Student: The target is a 2Fe-2S ferredoxin-type domain-containing protein from Bacteroidota: MRLRSINFAPYMAKITFQFEEKNRESMEVKMFDGESILDVALAHDIHLNHNCGGVCGCSTCHVYIEQGEDFLPEMSDREEEYVDRARDPKYNSRLACQCRLSGGGDLLVIVPDQSGIIGH

The starting minibinder is: EEYDVPKMSNEESNEFVERVLKKLGLSEEEAHEEKLLLYRLLRKAKRVFKEGDIYYFITDEGIEPFPLDRRQ

Tutor: Every structure and outcome here is a computed prediction, with no binding measured.

Student: Would phenylalanine in place of the binder's Leu42 compromise its hold on the target?

Tutor: Yes, probably severely. Leu42, in helix 2, rests against the target's Tyr91, and with phenylalanine there is no reliable bound pose. Both side chains are hydrophobic, so the larger, rigid ring may be the wrong shape. The starting design remains the reference, the best so far, on which each new design is built and judged.

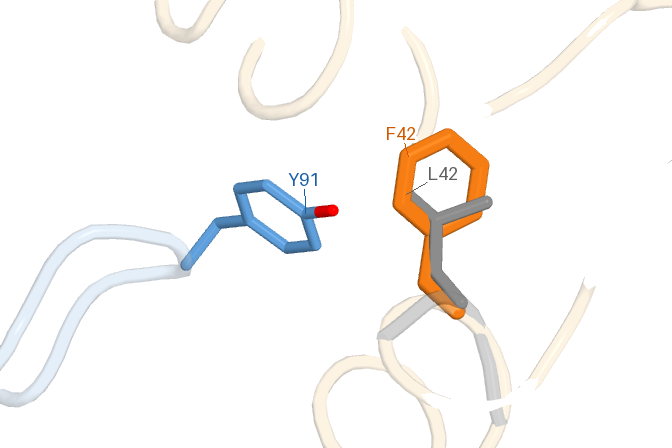
Phenylalanine (orange) in place of Leu42 (gray), overlaid on the reference pose, with target Tyr91 (blue). Each close-up shows one of several predicted models, with close polar atoms joined by dashes; the text counts only contacts that most of the models share.

Student: Suppose we put valine in place of His32 and methionine in place of Lys35. Is that an upgrade for binding?

Tutor: No, a large predicted downgrade. In helix 2, His32 lies against target Pro89, while Lys35 grazes target Asp88 and Pro89. The new design cannot be placed with confidence, and either swap could be responsible.

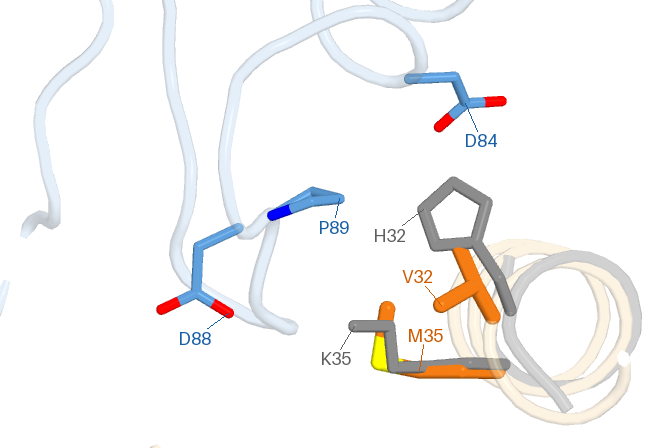
Valine at 32 and methionine at 35, overlaid on the reference pose, with target Asp84, Asp88 and Pro89.

Student: Predict the consequence of valine in place of Asn10 for target engagement.

Tutor: Probably weaker engagement. Asn10, in helix 1, hydrogen-bonds to the backbone of target Ile65 and touches target Asn92. Valine keeps only the Asn92 contact, so it may be giving up an interaction without supplying anything in return.

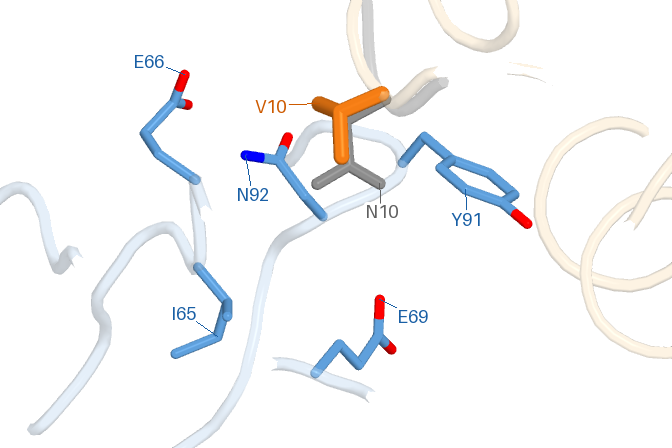
Valine in place of Asn10, with target Ile65, Glu66 and Asn92.

Student: Would you expect phenylalanine in place of Ser13 and proline in place of Glu28 to destabilise the complex?

Tutor: Yes, it is likely much less stable. No dependable pose emerges. Ser13, in helix 1, sits against target Tyr91, where a bulky ring may not fit. Glu28, in helix 2, has no lasting target contact, though this pair alone cannot apportion the blame.

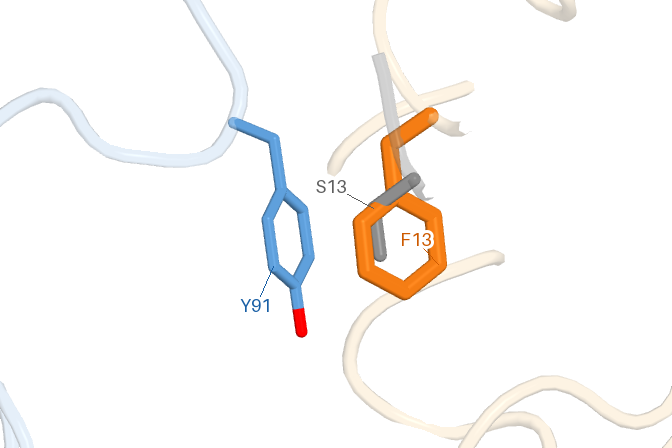
Phenylalanine in place of Ser13, with target Tyr91.

Student: Tell me if leucine in place of Tyr39 and asparagine in place of Arg40 compromise binding.

Tutor: Yes, predicted binding suffers badly. In helix 2, Tyr39 lies across target Pro89, Lys90 and Tyr91 and hydrogen-bonds to the Pro89 backbone. Arg40 leans on target Glu80 and forms a salt bridge with Asp84. Removing both a broad ring and a complementary charge may be why the pose becomes uncertain.

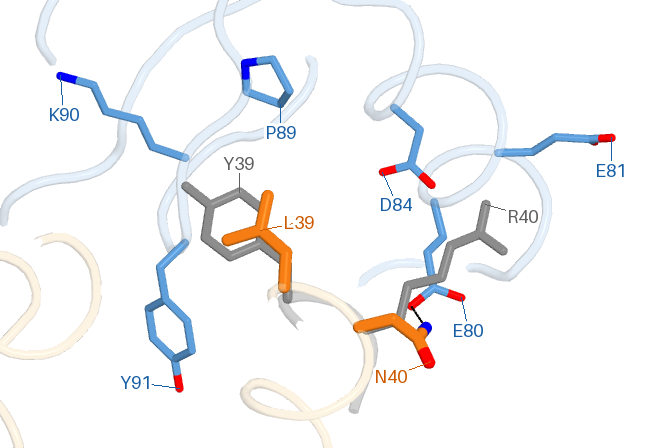
Leucine at 39 and asparagine at 40, with target Glu80, Asp84, Pro89 and Tyr91.

Student: Would leucine in place of Asn14 and histidine in place of Leu36 make the binder better?

Tutor: Probably not; it looks far worse. Asn14, in helix 1, touches target Tyr91 and hydrogen-bonds to its backbone and to Asn92. Leu36, in helix 2, meets target Asp84 and Pro89. No convincing pose survives. A leucine side chain cannot make those bonds, and histidine is more polar than leucine, so either swap could hurt.

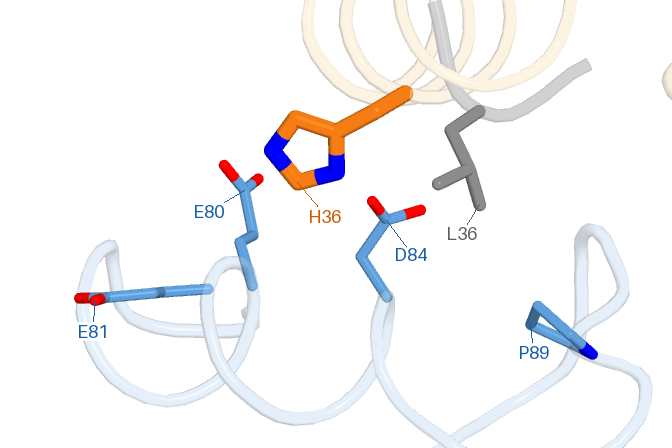
Histidine in place of Leu36, with target Asp84 and Pro89.

Student: Would leucine in place of Lys35 and tyrosine in place of Lys44 loosen the binder's hold?

Tutor: Yes, likely by a lot. These helix 2 lysines only brush the target, Lys35 at Asp88 and Pro89, and Lys44 at Glu80. Such light contacts hardly explain why the design loses its defined pose, though removing positive charge near acidic residues might.

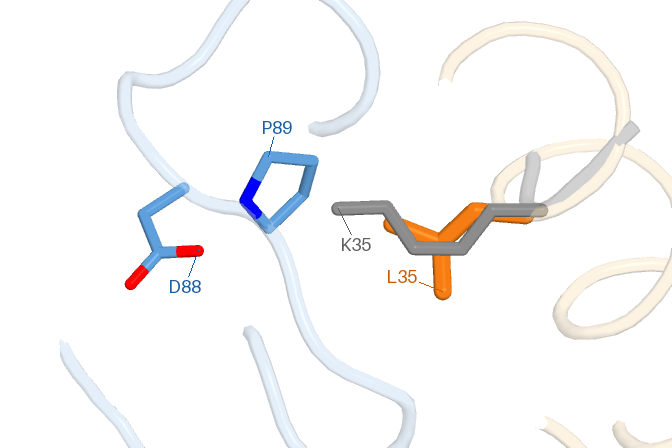
Leucine in place of Lys35, overlaid on the reference pose, with target Asp88 and Pro89.

Student: Suppose we put alanine in place of Ser13 and arginine in place of Lys35. Is that an upgrade?

Tutor: Yes, a predicted upgrade. Alanine sits against target Tyr91 as serine does, and arginine skims target Pro89 but no longer Asp88. Alanine may help by being small, nonpolar and helix-friendly, while arginine preserves the charge, but neither can be credited alone. Both swaps enter the reference.

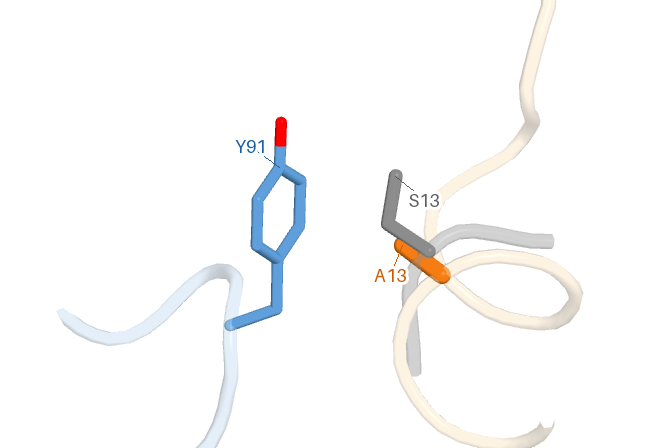
Alanine in place of Ser13, with target Tyr91.

Student: Predict what glutamine in place of Ala13 and tryptophan in place of Lys44 do to engagement.

Tutor: Probably much weaker engagement. Ala13 nestles against target Tyr91 and Lys44 just reaches target Glu80, whereas the new design has no trustworthy placement. Crowding at 13 and lost charge at 44 are both plausible causes.

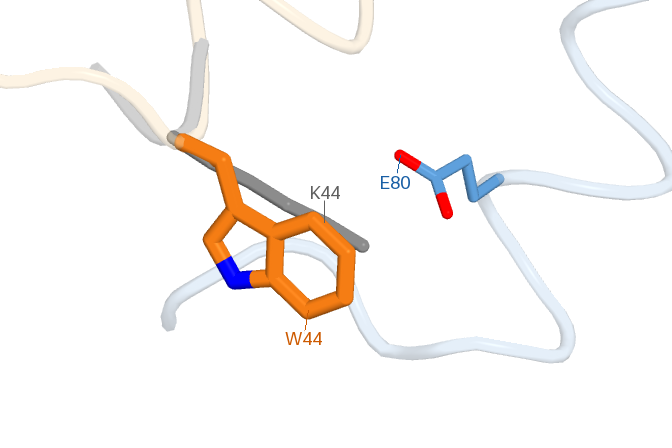
Tryptophan in place of Lys44, overlaid on the reference pose, with target Glu80.

Student: Would you expect valine in place of Leu42 and glutamate in place of Arg43 to destabilise the complex?

Tutor: Yes, it is likely to be greatly destabilised. Arg43, in helix 2, lies against target Met75 and Tyr91 and hydrogen-bonds to the backbone of Lys90 and Tyr91. Glutamate cannot donate such bonds, and valine may fall short of Leu42's contact with Tyr91. The pose is left unresolved.

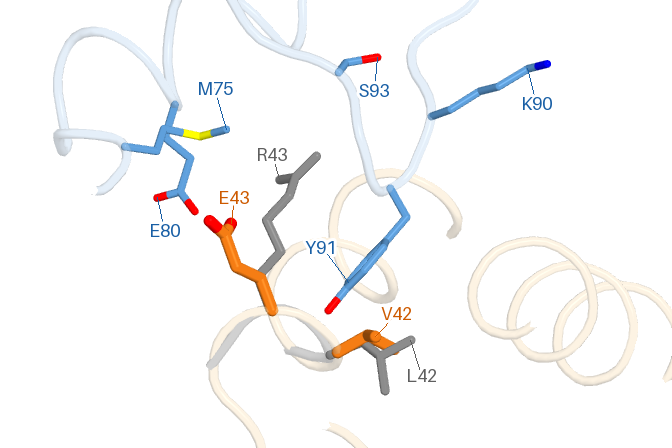
Valine at 42 and glutamate at 43, overlaid on the reference pose, with target Met75, Lys90 and Tyr91.

Student: Tell me if tryptophan in place of Arg35 and threonine in place of Tyr39 compromise binding.

Tutor: Yes, modelled binding is heavily compromised, with no clear pose. Threonine is probably too small to cover target Pro89, Lys90 and Tyr91 as the ring does. Arg35 only grazes Pro89, but losing its charge could also contribute.

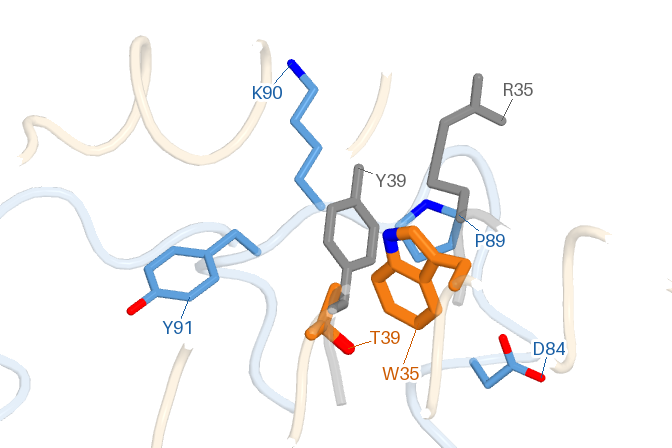
Tryptophan at 35 and threonine at 39, with target Pro89, Lys90 and Tyr91.

Student: Would proline in place of Glu28 and phenylalanine in place of Tyr39 make the binder better?

Tutor: Probably, yes. Phenylalanine gives up the hydrogen bond to target Pro89 but still covers Pro89, Lys90 and Tyr91, which suggests that the ring matters more than the hydroxyl. Position 28 makes no consistent target contact before or after, though proline could affect the binder's own fold. The gain belongs to the pair, and the reference takes both.

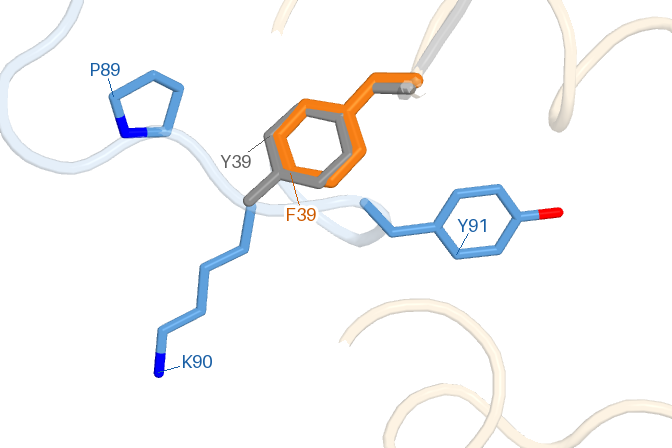
Phenylalanine in place of Tyr39, with target Pro89, Lys90 and Tyr91.

Student: Would arginine in place of Asn14 and valine in place of Phe39 compromise the hold?

Tutor: Yes, it likely loosens sharply, and no credible pose remains. Arginine may be too long to reproduce Asn14's hydrogen bonds to target Tyr91 and Asn92, while valine offers the target's Pro89 loop much less surface than a ring.

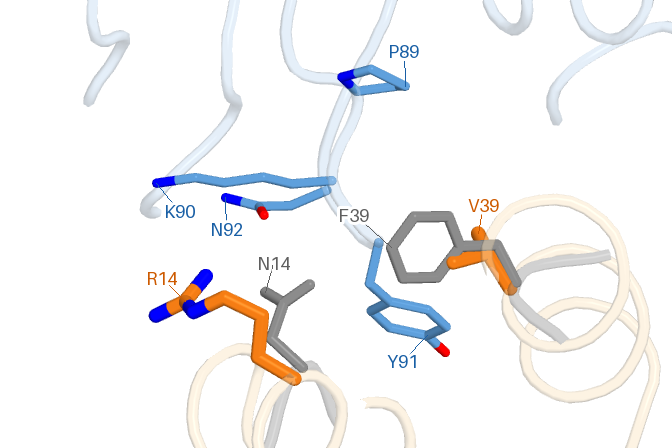
Arginine at 14 and valine at 39, overlaid on the reference pose, with target Pro89 through Asn92.

Student: Suppose we put lysine in place of Leu42. Is that an upgrade?

Tutor: No, a steep predicted downgrade. Leucine's contact with target Tyr91 gives way to an uncertain pose. Burying a charge against that ring is probably costly. Together with the phenylalanine swap, this suggests that position 42 needs both hydrophobicity and a particular shape.

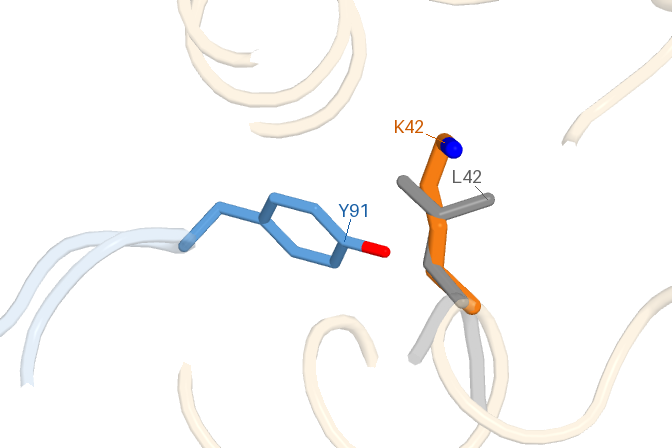
Lysine in place of Leu42, with target Tyr91.

Student: Predict the consequence for engagement of arginine in place of Leu36 and glutamate in place of Arg40.

Tutor: Probably far weaker engagement. Arg36 still touches target Asp84 but loses Pro89. Glu40 forfeits the salt bridge to Asp84 and brings a negative charge close to target Glu80, which presumably repels it. The binder's Arg43 also loses contact with target Met75.

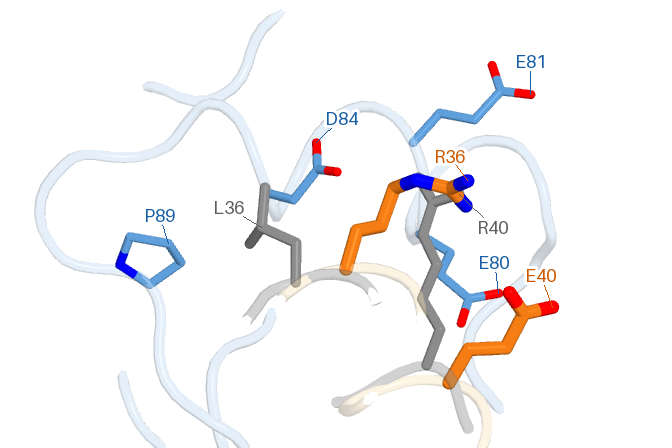
Arginine at 36 and glutamate at 40, with target Glu80, Asp84 and Pro89.

Student: Would you expect phenylalanine in place of Val5 to destabilise the complex?

Tutor: Yes, it is likely far less stable. Val5, in a binder loop, only skims target Tyr91, and phenylalanine makes no persistent target contact. That small difference does not explain so large a drop.

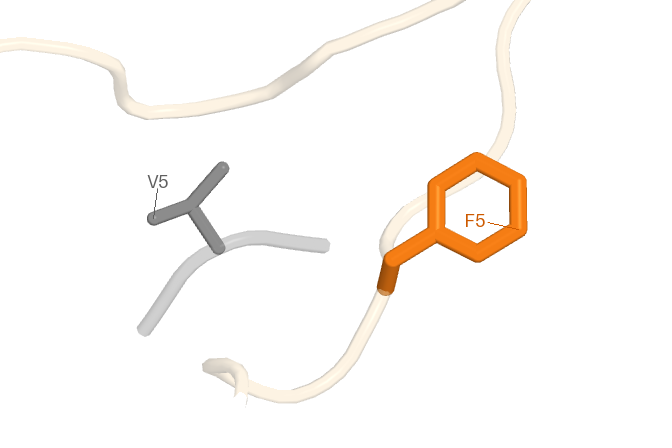
Phenylalanine in place of Val5, with the reference binder overlaid on the new pose.

Student: Tell me if serine in place of Ala13 and proline in place of Arg40 compromise binding.

Tutor: Yes, expected binding falls steeply. Serine still meets target Tyr91, but Pro40 loses the bridge to target Asp84 and scarcely reaches Glu80. The binder's Leu36 also parts from target Pro89, and Arg43 loses its bond to the backbone of target Lys90. Proline may distort helix 2, spreading the damage to its neighbours.

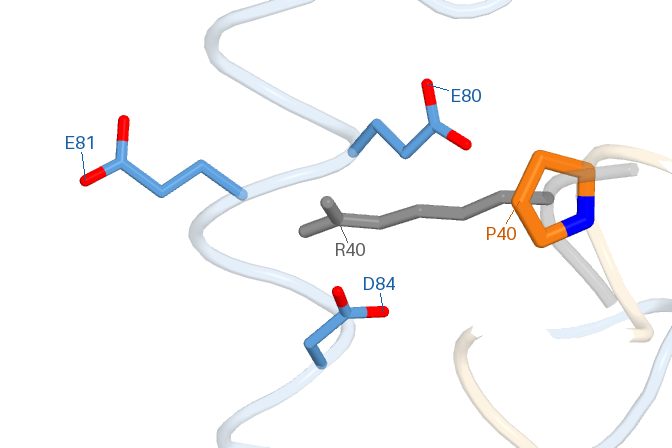
Proline in place of Arg40, with target Glu80, Glu81 and Asp84.

Student: Would proline in place of Asn10 make the binder better?

Tutor: Probably, yes. Like valine, proline loses the hydrogen bond to target Ile65 and keeps the Asn92 contact, but it also settles against target Glu66. That added contact may account for the difference, as may proline's rigidity, which often suits the beginning of a helix. This design becomes the reference.

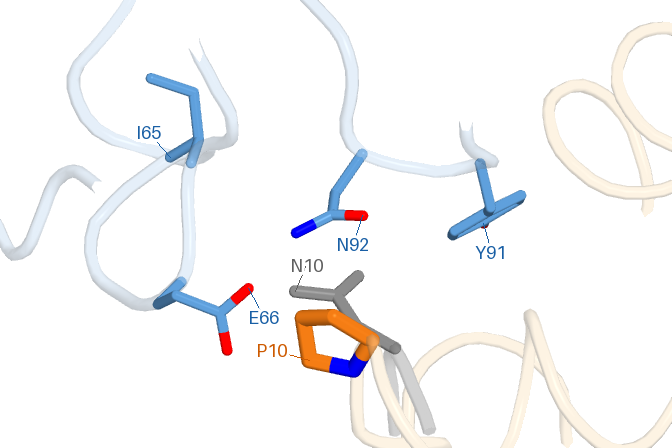
Proline in place of Asn10, with target Ile65, Glu66 and Asn92.

Student: Would asparagine in place of Arg40 and tyrosine in place of Leu42 compromise the hold?

Tutor: Yes, probably drastically, leaving the binder without a dependable pose. Asparagine cannot replace the salt bridge to target Asp84, and tyrosine may crowd target Tyr91 where leucine fits.

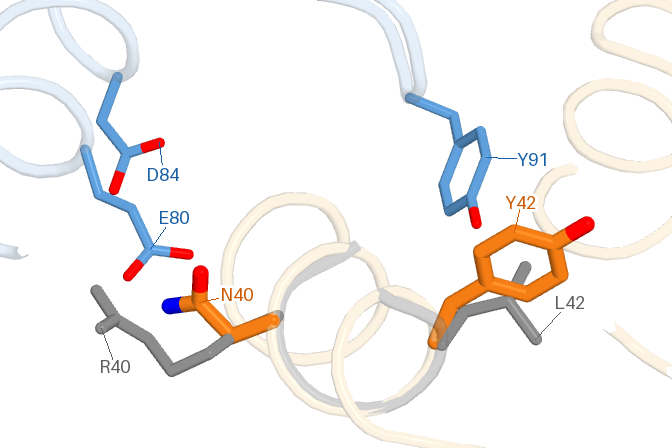
Asparagine at 40 and tyrosine at 42, overlaid on the reference pose, with target Glu80, Asp84 and Tyr91.

Student: Which design is best overall?

Tutor: The one carrying Pro10, Ala13, Pro28, Arg35 and Phe39. It is predicted to be far better than the start, with a confidently modelled interface. Its sequence is: EEYDVPKMSPEEANEFVERVLKKLGLSPEEAHEERLLLFRLLRKAKRVFKEGDIYYFITDEGIEPFPLDRRQ

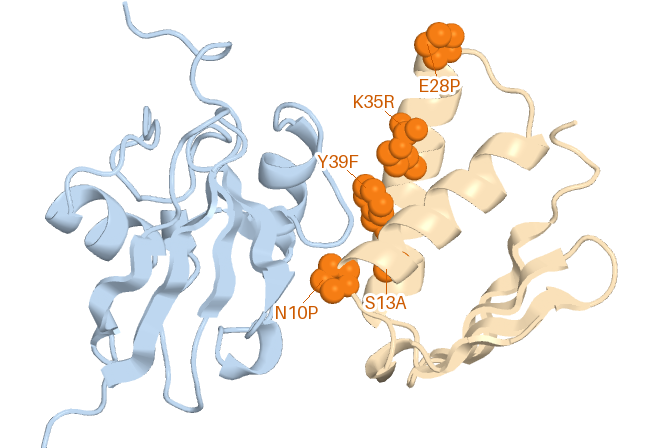
The final complex, with the target pale blue, the binder pale orange and the changed side chains as orange spheres.

Student: What does this target want from a binder?

Tutor: The predictions favor a close fit around the target's loop from Pro89 to Asn92, especially Tyr91. On the binder, that means a small residue at 13, leucine at 36 and 42, and an aromatic ring at 39, with Asn14 and Arg43 hydrogen-bonding to the loop's backbone. Proline suits position 10, against target Glu66 and Asn92.

They also favor positive charge facing the target's acidic helix: in the final design, the binder's Arg40 pairs with target Asp84, and its Arg43 with target Glu80.

They disfavor a ring or lysine at 42, phenylalanine at 5 and valine at 10. Less certainly, since the evidence comes from paired swaps, they argue against bulk at 13, losing the ring at 39, glutamate at 40 or 43, proline at 40, and removing the positive charges at 35 and 44.